# Substitutions in a minibinder against a Paenibacillus histidine kinase

The target is a signal transduction histidine kinase from Paenibacillus, possibly a single domain of it.

Target sequence: MNDRRDAEQMPLLDMREALEHLSGKTQLYIHMLAVFRKEYADVDAHLEELLREGDGAQAARLAHKLKGAAAHIGAGRLSGLAGELERSLAGHARHDDAARLLAQLKTALMASLEEIGRTAERLTQR

Starting binder: SSSSSSERIKSLIDFLIMLLKDFFKSSGNKEIYKKLKDFIDKADDKPSDGDVEKIIKLLDKIEKYI

Structure prediction before any mutation:
């Protein structure tokens, strides 16, 4: 019964780790947060639409892009879920998990976007 | 593994391409955008840790024009 707890303990947004990978460039990080919000605000709906249309290949490609982008801004929980979804869509194993993973991704996306907004606001008020 | 490191660098380059599109979308400066995209595309063939630093430095220079 600890599987939910382990996923929920991954950081929503690890700003310090992300900045380390960006050589401490805070203004670049602020721009990356803004672009992420703009480009990925509705990615859960887009993934759902692709799956409804039977386009698992495009859904896997979108999940792959989300995984990488989320990782680079420090959204580890969202990145992990996107990676699990990508693997579910790319292989035969756990095909019945895609709907469950998408539901979890929707929740993590909403929480991550809220934290991204708070973090960007804090960084720009300094 | 080098495969894992290369994939991480490639995904960062893709993210930086999206950021460049956003910066230049409103400026209308197609010539600068084309030059930057060509540079990023060439770096994407065999990305290295140094390619990330070059792209970050290029973004720093470009931000001064926006």

All structures and outcomes here come from prediction rather than measurement.

## Mutant 1

The binder substitutions are Asp44 to Tyr in helix 2 and Glu63 to Thr in helix 3. The starting design cannot be placed reliably on the target, so the old contacts are unknown.

Predicted binding is greatly improved, and this mutant becomes the reference. Thr63 rests against target His31, while Tyr44 finds no consistent partner. The smaller, uncharged threonine may suit the histidine, but either substitution could be responsible.

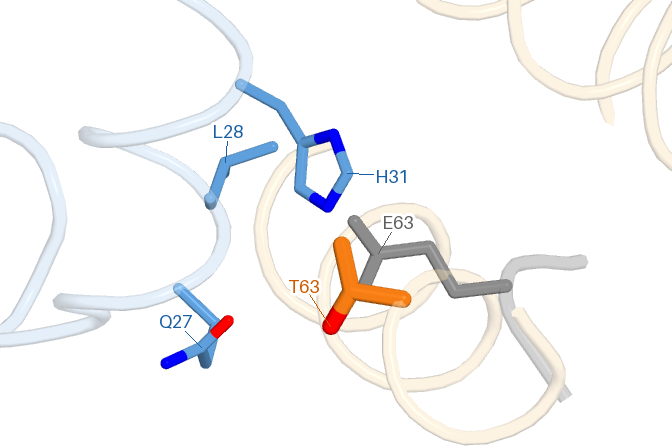
Glu63 to Thr near target Gln27, Leu28 and His31, with the old side chain gray, the new one orange and target residues blue. In every panel, a dashed line is a polar contact in that particular model; only those that persist from model to model count as bonds in the text.

## Mutant 2

Arg8 to Gln alters a helix 1 residue whose backbone hydrogen-bonds to target His72. Ile56 to Glu, in helix 3, replaces a contact with target Leu22 and Leu28.

Modelled binding deteriorates sharply, and no reliable complex emerges. A carboxylate against leucines is a likely cause, though Gln8 may contribute.

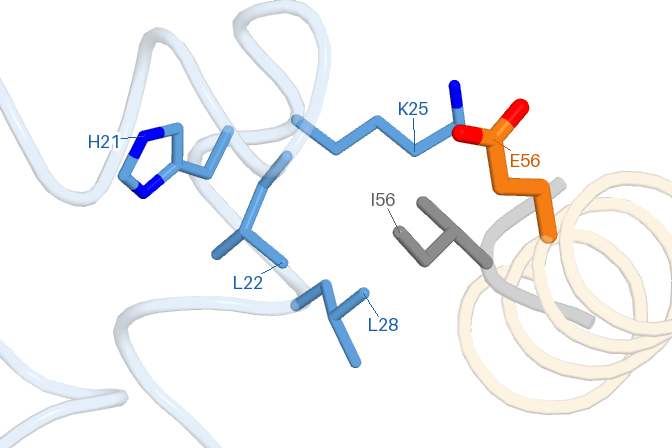
Ile56 to Glu near target His21, Leu22, Lys25 and Leu28.

## Mutant 3

Arg8 to Gln is paired with Leu12 to Arg. Both old residues hydrogen-bond through their backbones to target His72, and Leu12 also leans on it.

Judged against the reference, the pair confers diminished predicted binding. Arg12 still touches His72 and bonds to the target His21 backbone, but Gln8 has no lasting contact. Target His31 gains a hydrogen bond from binder Asp22 and loses Thr63. Losing the backbone bonds to His72 may outweigh the gains.

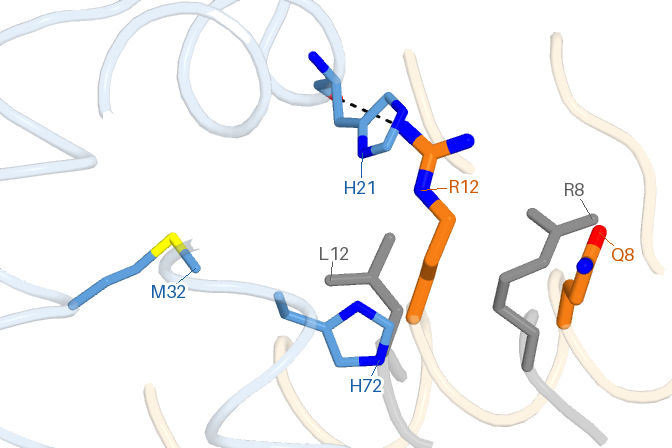
Leu12 to Arg and Arg8 to Gln near target His21, Met32 and His72.

## Mutant 4

Glu7 to Trp and Leu59 to Met replace residues that only graze target His64 and Leu28, respectively.

Predicted binding is preserved, and the reference stays. Trp7 lies against target Lys67 and Gly68, Met59 meets Leu28, and binder Ser11 reaches Gly68. However, binder Leu19, Asp22 and Ile56 lose target Met32, Val35 and Leu28, respectively, so gains and losses may cancel.

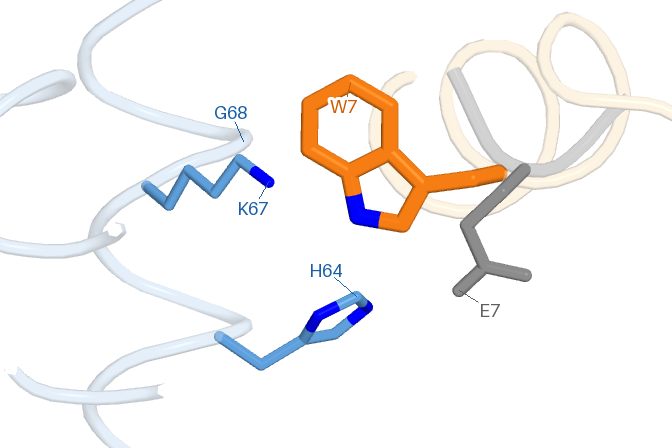
Glu7 to Trp near target His64, Lys67 and Gly68.

## Mutant 5

Leu12 to Phe enlarges the residue on target His72. Phe15 to Glu replaces a helix 1 ring nestled among target Met32, Val35, Phe36, Ala69, His72 and Ile73.

Computed binding deteriorates severely, leaving the binder's placement uncertain. Burying a charge in this largely hydrophobic pocket is probably costly, although Phe12 is not tested separately.

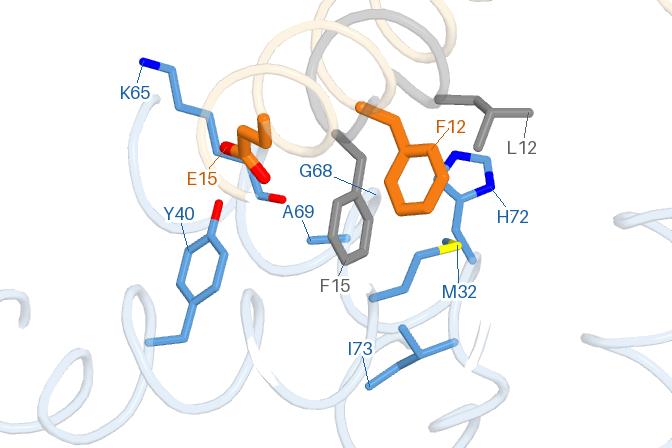
Phe15 to Glu and Leu12 to Phe, laid onto the earlier design's pose, near target Met32, Ala69, His72 and Ile73.

## Mutant 6

Phe15 to Leu puts a smaller hydrophobe in the same pocket. Asp22 to Pro replaces a helix 1 residue that touches target Val35 and forms a salt bridge with Lys38.

The pair confers much weaker predicted binding than the reference, with no dependable complex. Leucine may underfill the pocket, while proline cannot form the salt bridge and may distort the helix.

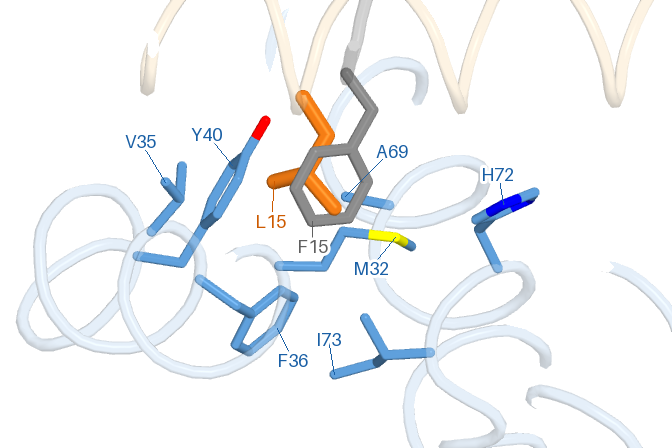
Phe15 to Leu near target Met32, Val35, Phe36, Ala69, His72 and Ile73.

## Mutant 7

Ser11 to Asp changes a hydrogen-bond partner of target His72. Met18 to Lys changes a side chain lying across target Val35, Glu39 and Tyr40.

Modelled binding is impaired. Asp11 only brushes target His64, Gly68 and His72, and Lys18 retains just Glu39. Its opposite charge apparently fails to compensate for the lost hydrogen bond and hydrophobic contact.

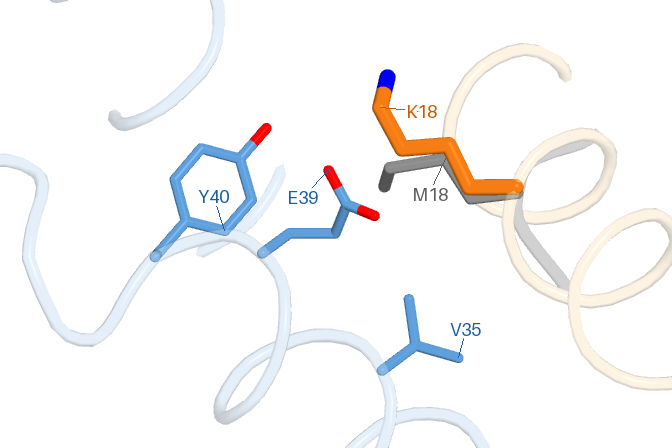
Met18 to Lys near target Val35, Glu39 and Tyr40.

## Mutant 8

Phe23 to Glu removes a ring from target His31, and Ile56 to Ala shortens the side chain on target Leu22 and Leu28.

Predicted binding deteriorates greatly, and the binder has no trustworthy position. Both substitutions remove hydrophobic surface. Together with mutant 2, this suggests that position 56 needs some nonpolar bulk.

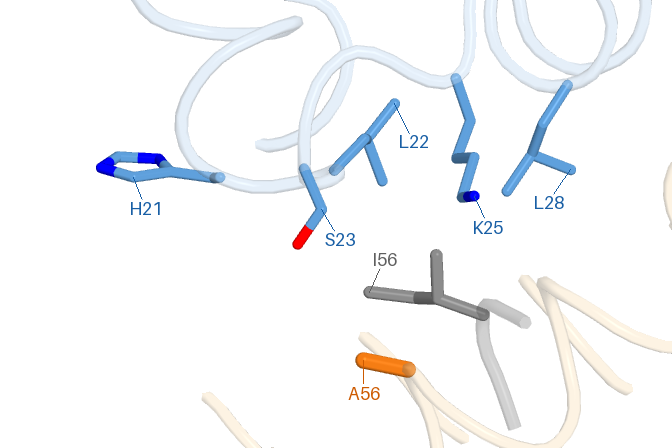
Ile56 to Ala near target His21, Leu22, Lys25 and Leu28.

## Mutant 9

Phe15 to Tyr and Phe23 to Tyr add hydroxyls to the rings in the target's pocket and against its His31.

The pair confers no clear change in computed binding and is not retained. Tyr15 keeps target Met32, Ala69 and Ile73 and hydrogen-bonds to the Ala69 backbone, while Tyr23 has no stable contact. Binder Arg8, Ser11 and Asp14 gain target His21, Gly68 and Lys65, respectively, but Leu12 loses its bond to His72 and Leu19 leaves His31 and Met32. The pocket seems to accept either aromatic ring.

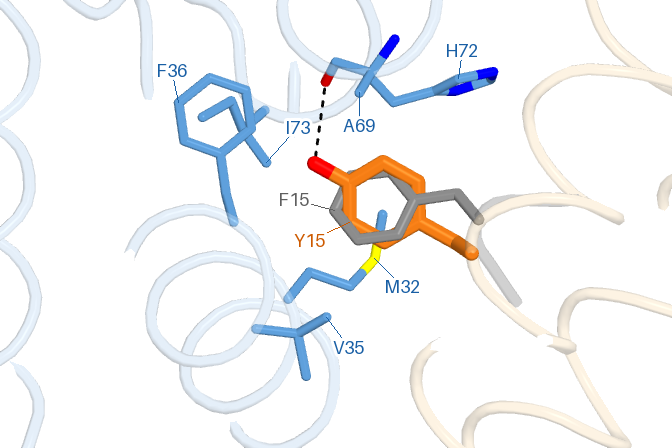
Phe15 to Tyr near target Met32, Val35, Phe36, Ala69, His72 and Ile73.

## Mutant 10

Ser11 to Lys replaces the hydroxyl-bearing residue bonded to target His72, and Phe15 to Leu again removes the pocket's ring.

Predicted binding is severely impaired, with no credible complex. Lysine may be too long for position 11, but Leu15, shared with mutant 6, could also explain the loss.

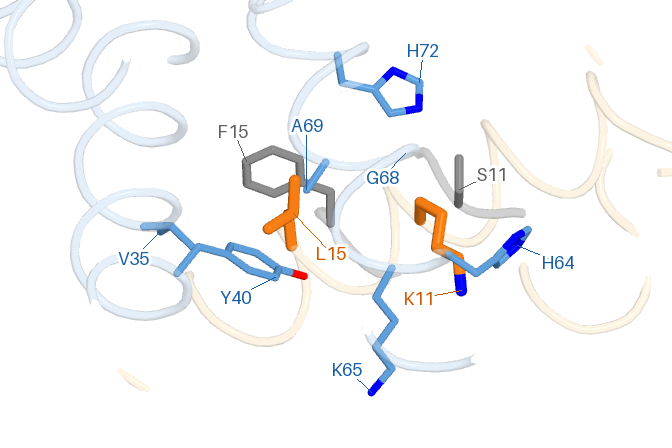
Phe15 to Leu and Ser11 to Lys near target Gly68, Ala69 and His72.

## Mutant 11

Arg8 to Tyr changes the residue whose backbone bonds to target His72. Leu59 to Met revisits the marginal contact with target Leu28.

Modelled binding improves greatly, making this the reference. Tyr8 lies against His72 and Met59 against Leu28, which binder Ile56 leaves. Binder Ser11 gains target Gly68, and Asp14 forms a salt bridge with target Lys65. Since Met59 brought no net gain alongside Trp7, the tyrosine's ring contact is the likelier explanation, though the two may cooperate.

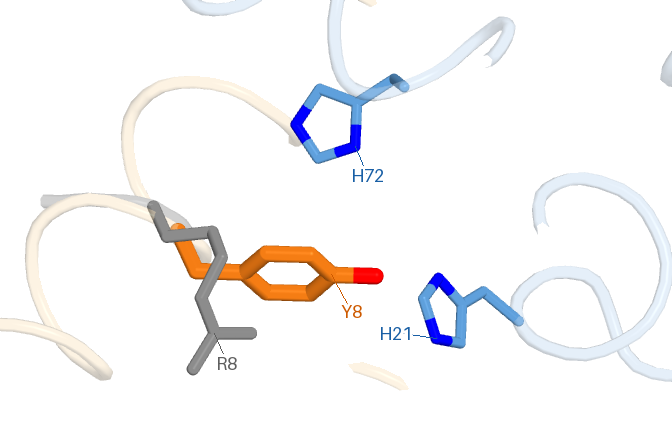
Arg8 to Tyr near target His21 and His72.

## Mutant 12

Ser48 to Glu alters a loop residue with no regular target partner. Ile56 to Val trims a side chain now touching target Leu22 and Lys25.

Judged against the reference, the pair confers no change in predicted binding and is set aside. Glu48 also lacks a partner, and Val56 keeps both contacts. Valine apparently supplies the nonpolar bulk that alanine and glutamate lack.

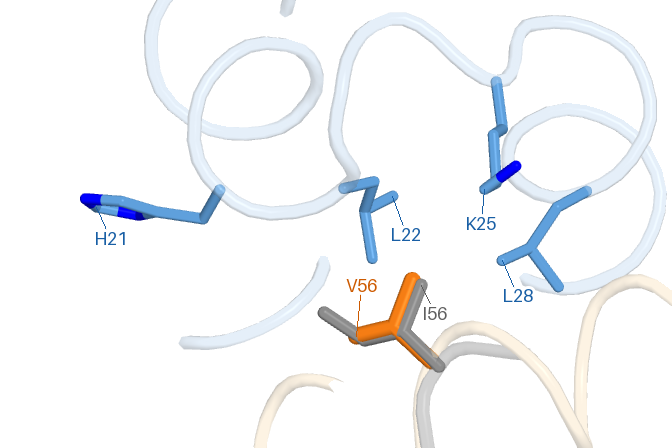
Ile56 to Val near target His21, Leu22, Lys25 and Leu28.

## Mutant 13

Leu19 to Tyr enlarges a helix 1 residue against target His31 and Val35. Met59 to Ile introduces branching at the contact with target Leu28.

Computed binding is greatly impaired, and the arrangement of the complex becomes uncertain. Tyrosine may crowd the target helix, or isoleucine may fit less well than methionine or leucine.

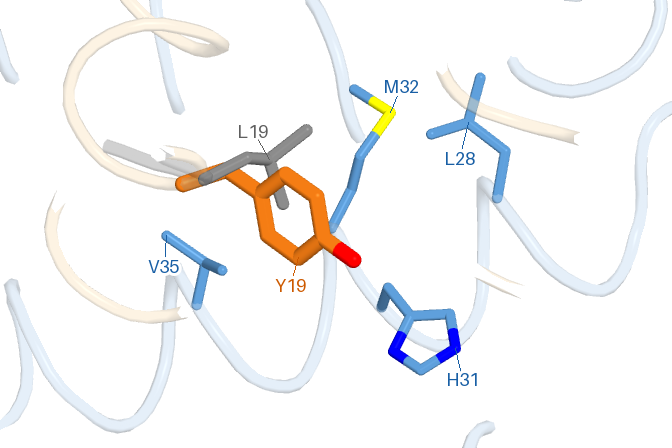
Leu19 to Tyr near target Leu28, His31, Met32 and Val35.

## Mutant 14

Leu12 to Ile changes the residue on target His72. Phe15 to Leu replaces the ring touching target Met32, Ala69, His72 and Ile73.

Predicted binding deteriorates sharply. Ile12 keeps leucine's contacts, but Leu15 loses Met32 and Ile73, and binder Leu19 loses target Val35. Every Leu15 mutant fares much worse, which points to an underfilled pocket, although none isolates that substitution.

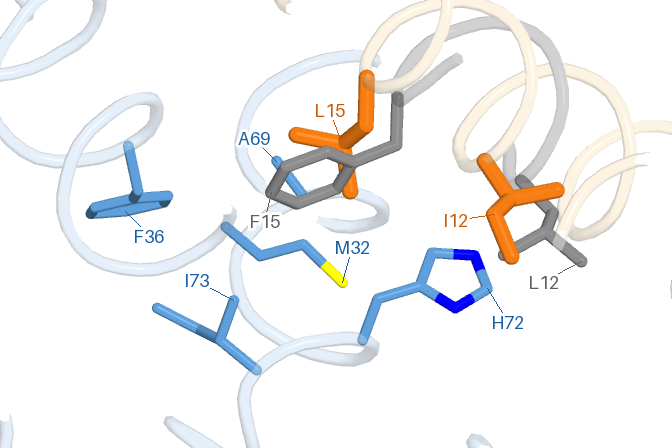
Phe15 to Leu and Leu12 to Ile near target Met32, Phe36, Ala69, His72 and Ile73.

## Mutant 15

Asp60 to Leu replaces a helix 3 salt bridge to target Lys25. Thr63 to Ile changes a residue touching target Leu28 and His31.

The pair confers diminished modelled binding. Leu60 touches Lys25 and Leu28, and Ile63 adds target Gln27. Binder Tyr8 gains a backbone bond to target His72 and Phe15 reaches Val35, while Ile56 loses Lys25. The added contact may not repay the loss of polar groups, particularly the salt bridge.

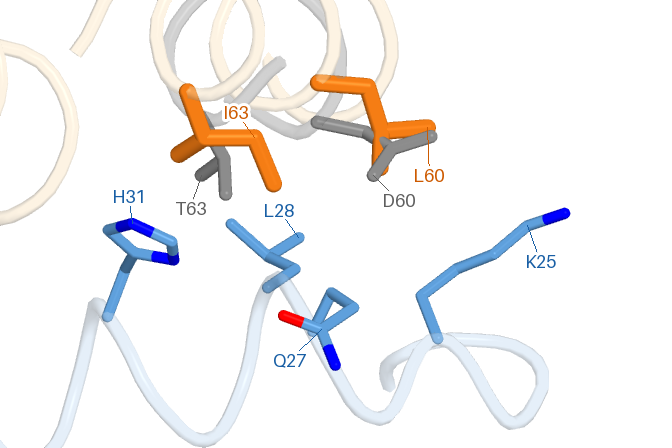
Thr63 to Ile and Asp60 to Leu near target Lys25, Gln27, Leu28 and His31.

## Mutant 16

Glu7 to Asp shortens a residue now hydrogen-bonded to target His64. Ile66 to Gln changes the binder's last residue, which skims target His31.

Predicted binding is improved, and both substitutions are kept. Asp7 has no persistent contact and Gln66 remains marginal, so their own contacts do not explain the gain. Binder Met59 now reaches target Met32 and Thr63 hydrogen-bonds to His31, suggesting that helix 3 settles better.

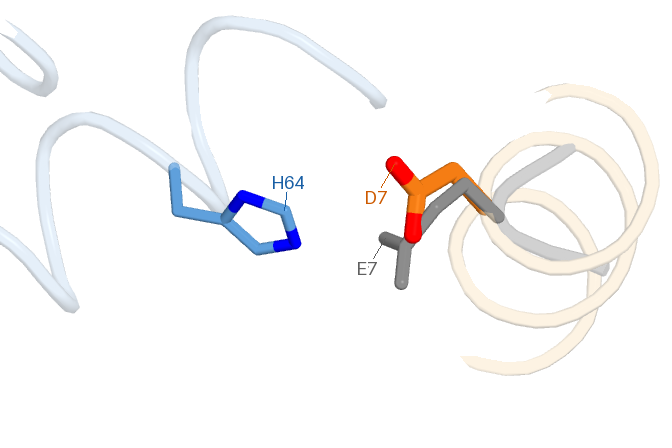
Glu7 to Asp near target His64.

## The final design

Mutant 16 is the best overall, with a confidently modelled interface and far better predicted binding than the start. It carries Asp7, Tyr8, Tyr44, Met59, Thr63 and Gln66.

Final binder: SSSSSSDYIKSLIDFLIMLLKDFFKSSGNKEIYKKLKDFIDKAYDKPSDGDVEKIIKLMDKITKYQ

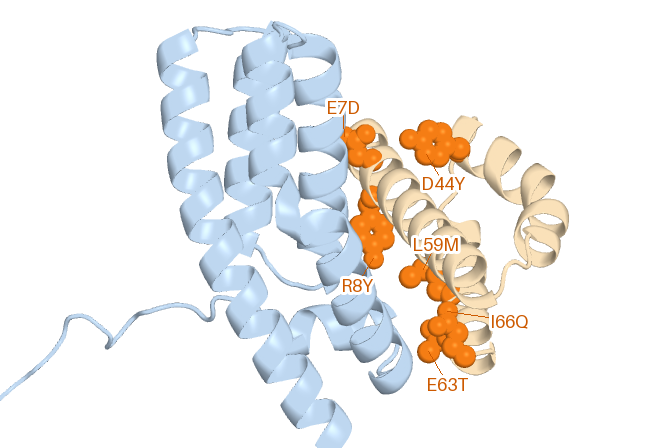
The final complex, with the target pale blue, the binder pale orange and side chains differing from the start as orange spheres.

## What this target wants

The substitutions come in pairs, so individual preferences are inferences. On binder helix 1, the predictions favor Phe or Tyr at 15, in the pocket formed by target Met32, Ala69, His72 and Ile73. Around His72 they favor Tyr at 8, a small Ser at 11 and Leu at 12. Hydrophobic Met18 and Leu19 cover target Val35 and its neighbors, and Asp22 pairs with target Lys38.

On helix 3, they favor Ile or Val at 56 against target Leu22, and Met at 59 against Leu28 and Met32. Polar partners complete this side, with Asp60 for target Lys25 and Thr63 for His31.

The predictions argue against Leu or Glu at 15, new charges at 11, 12, 18 or 56, and Ala at 56. They also disfavor a bulky ring at 19, proline at 22, and trading the polar residues at 60 and 63 for hydrophobic ones.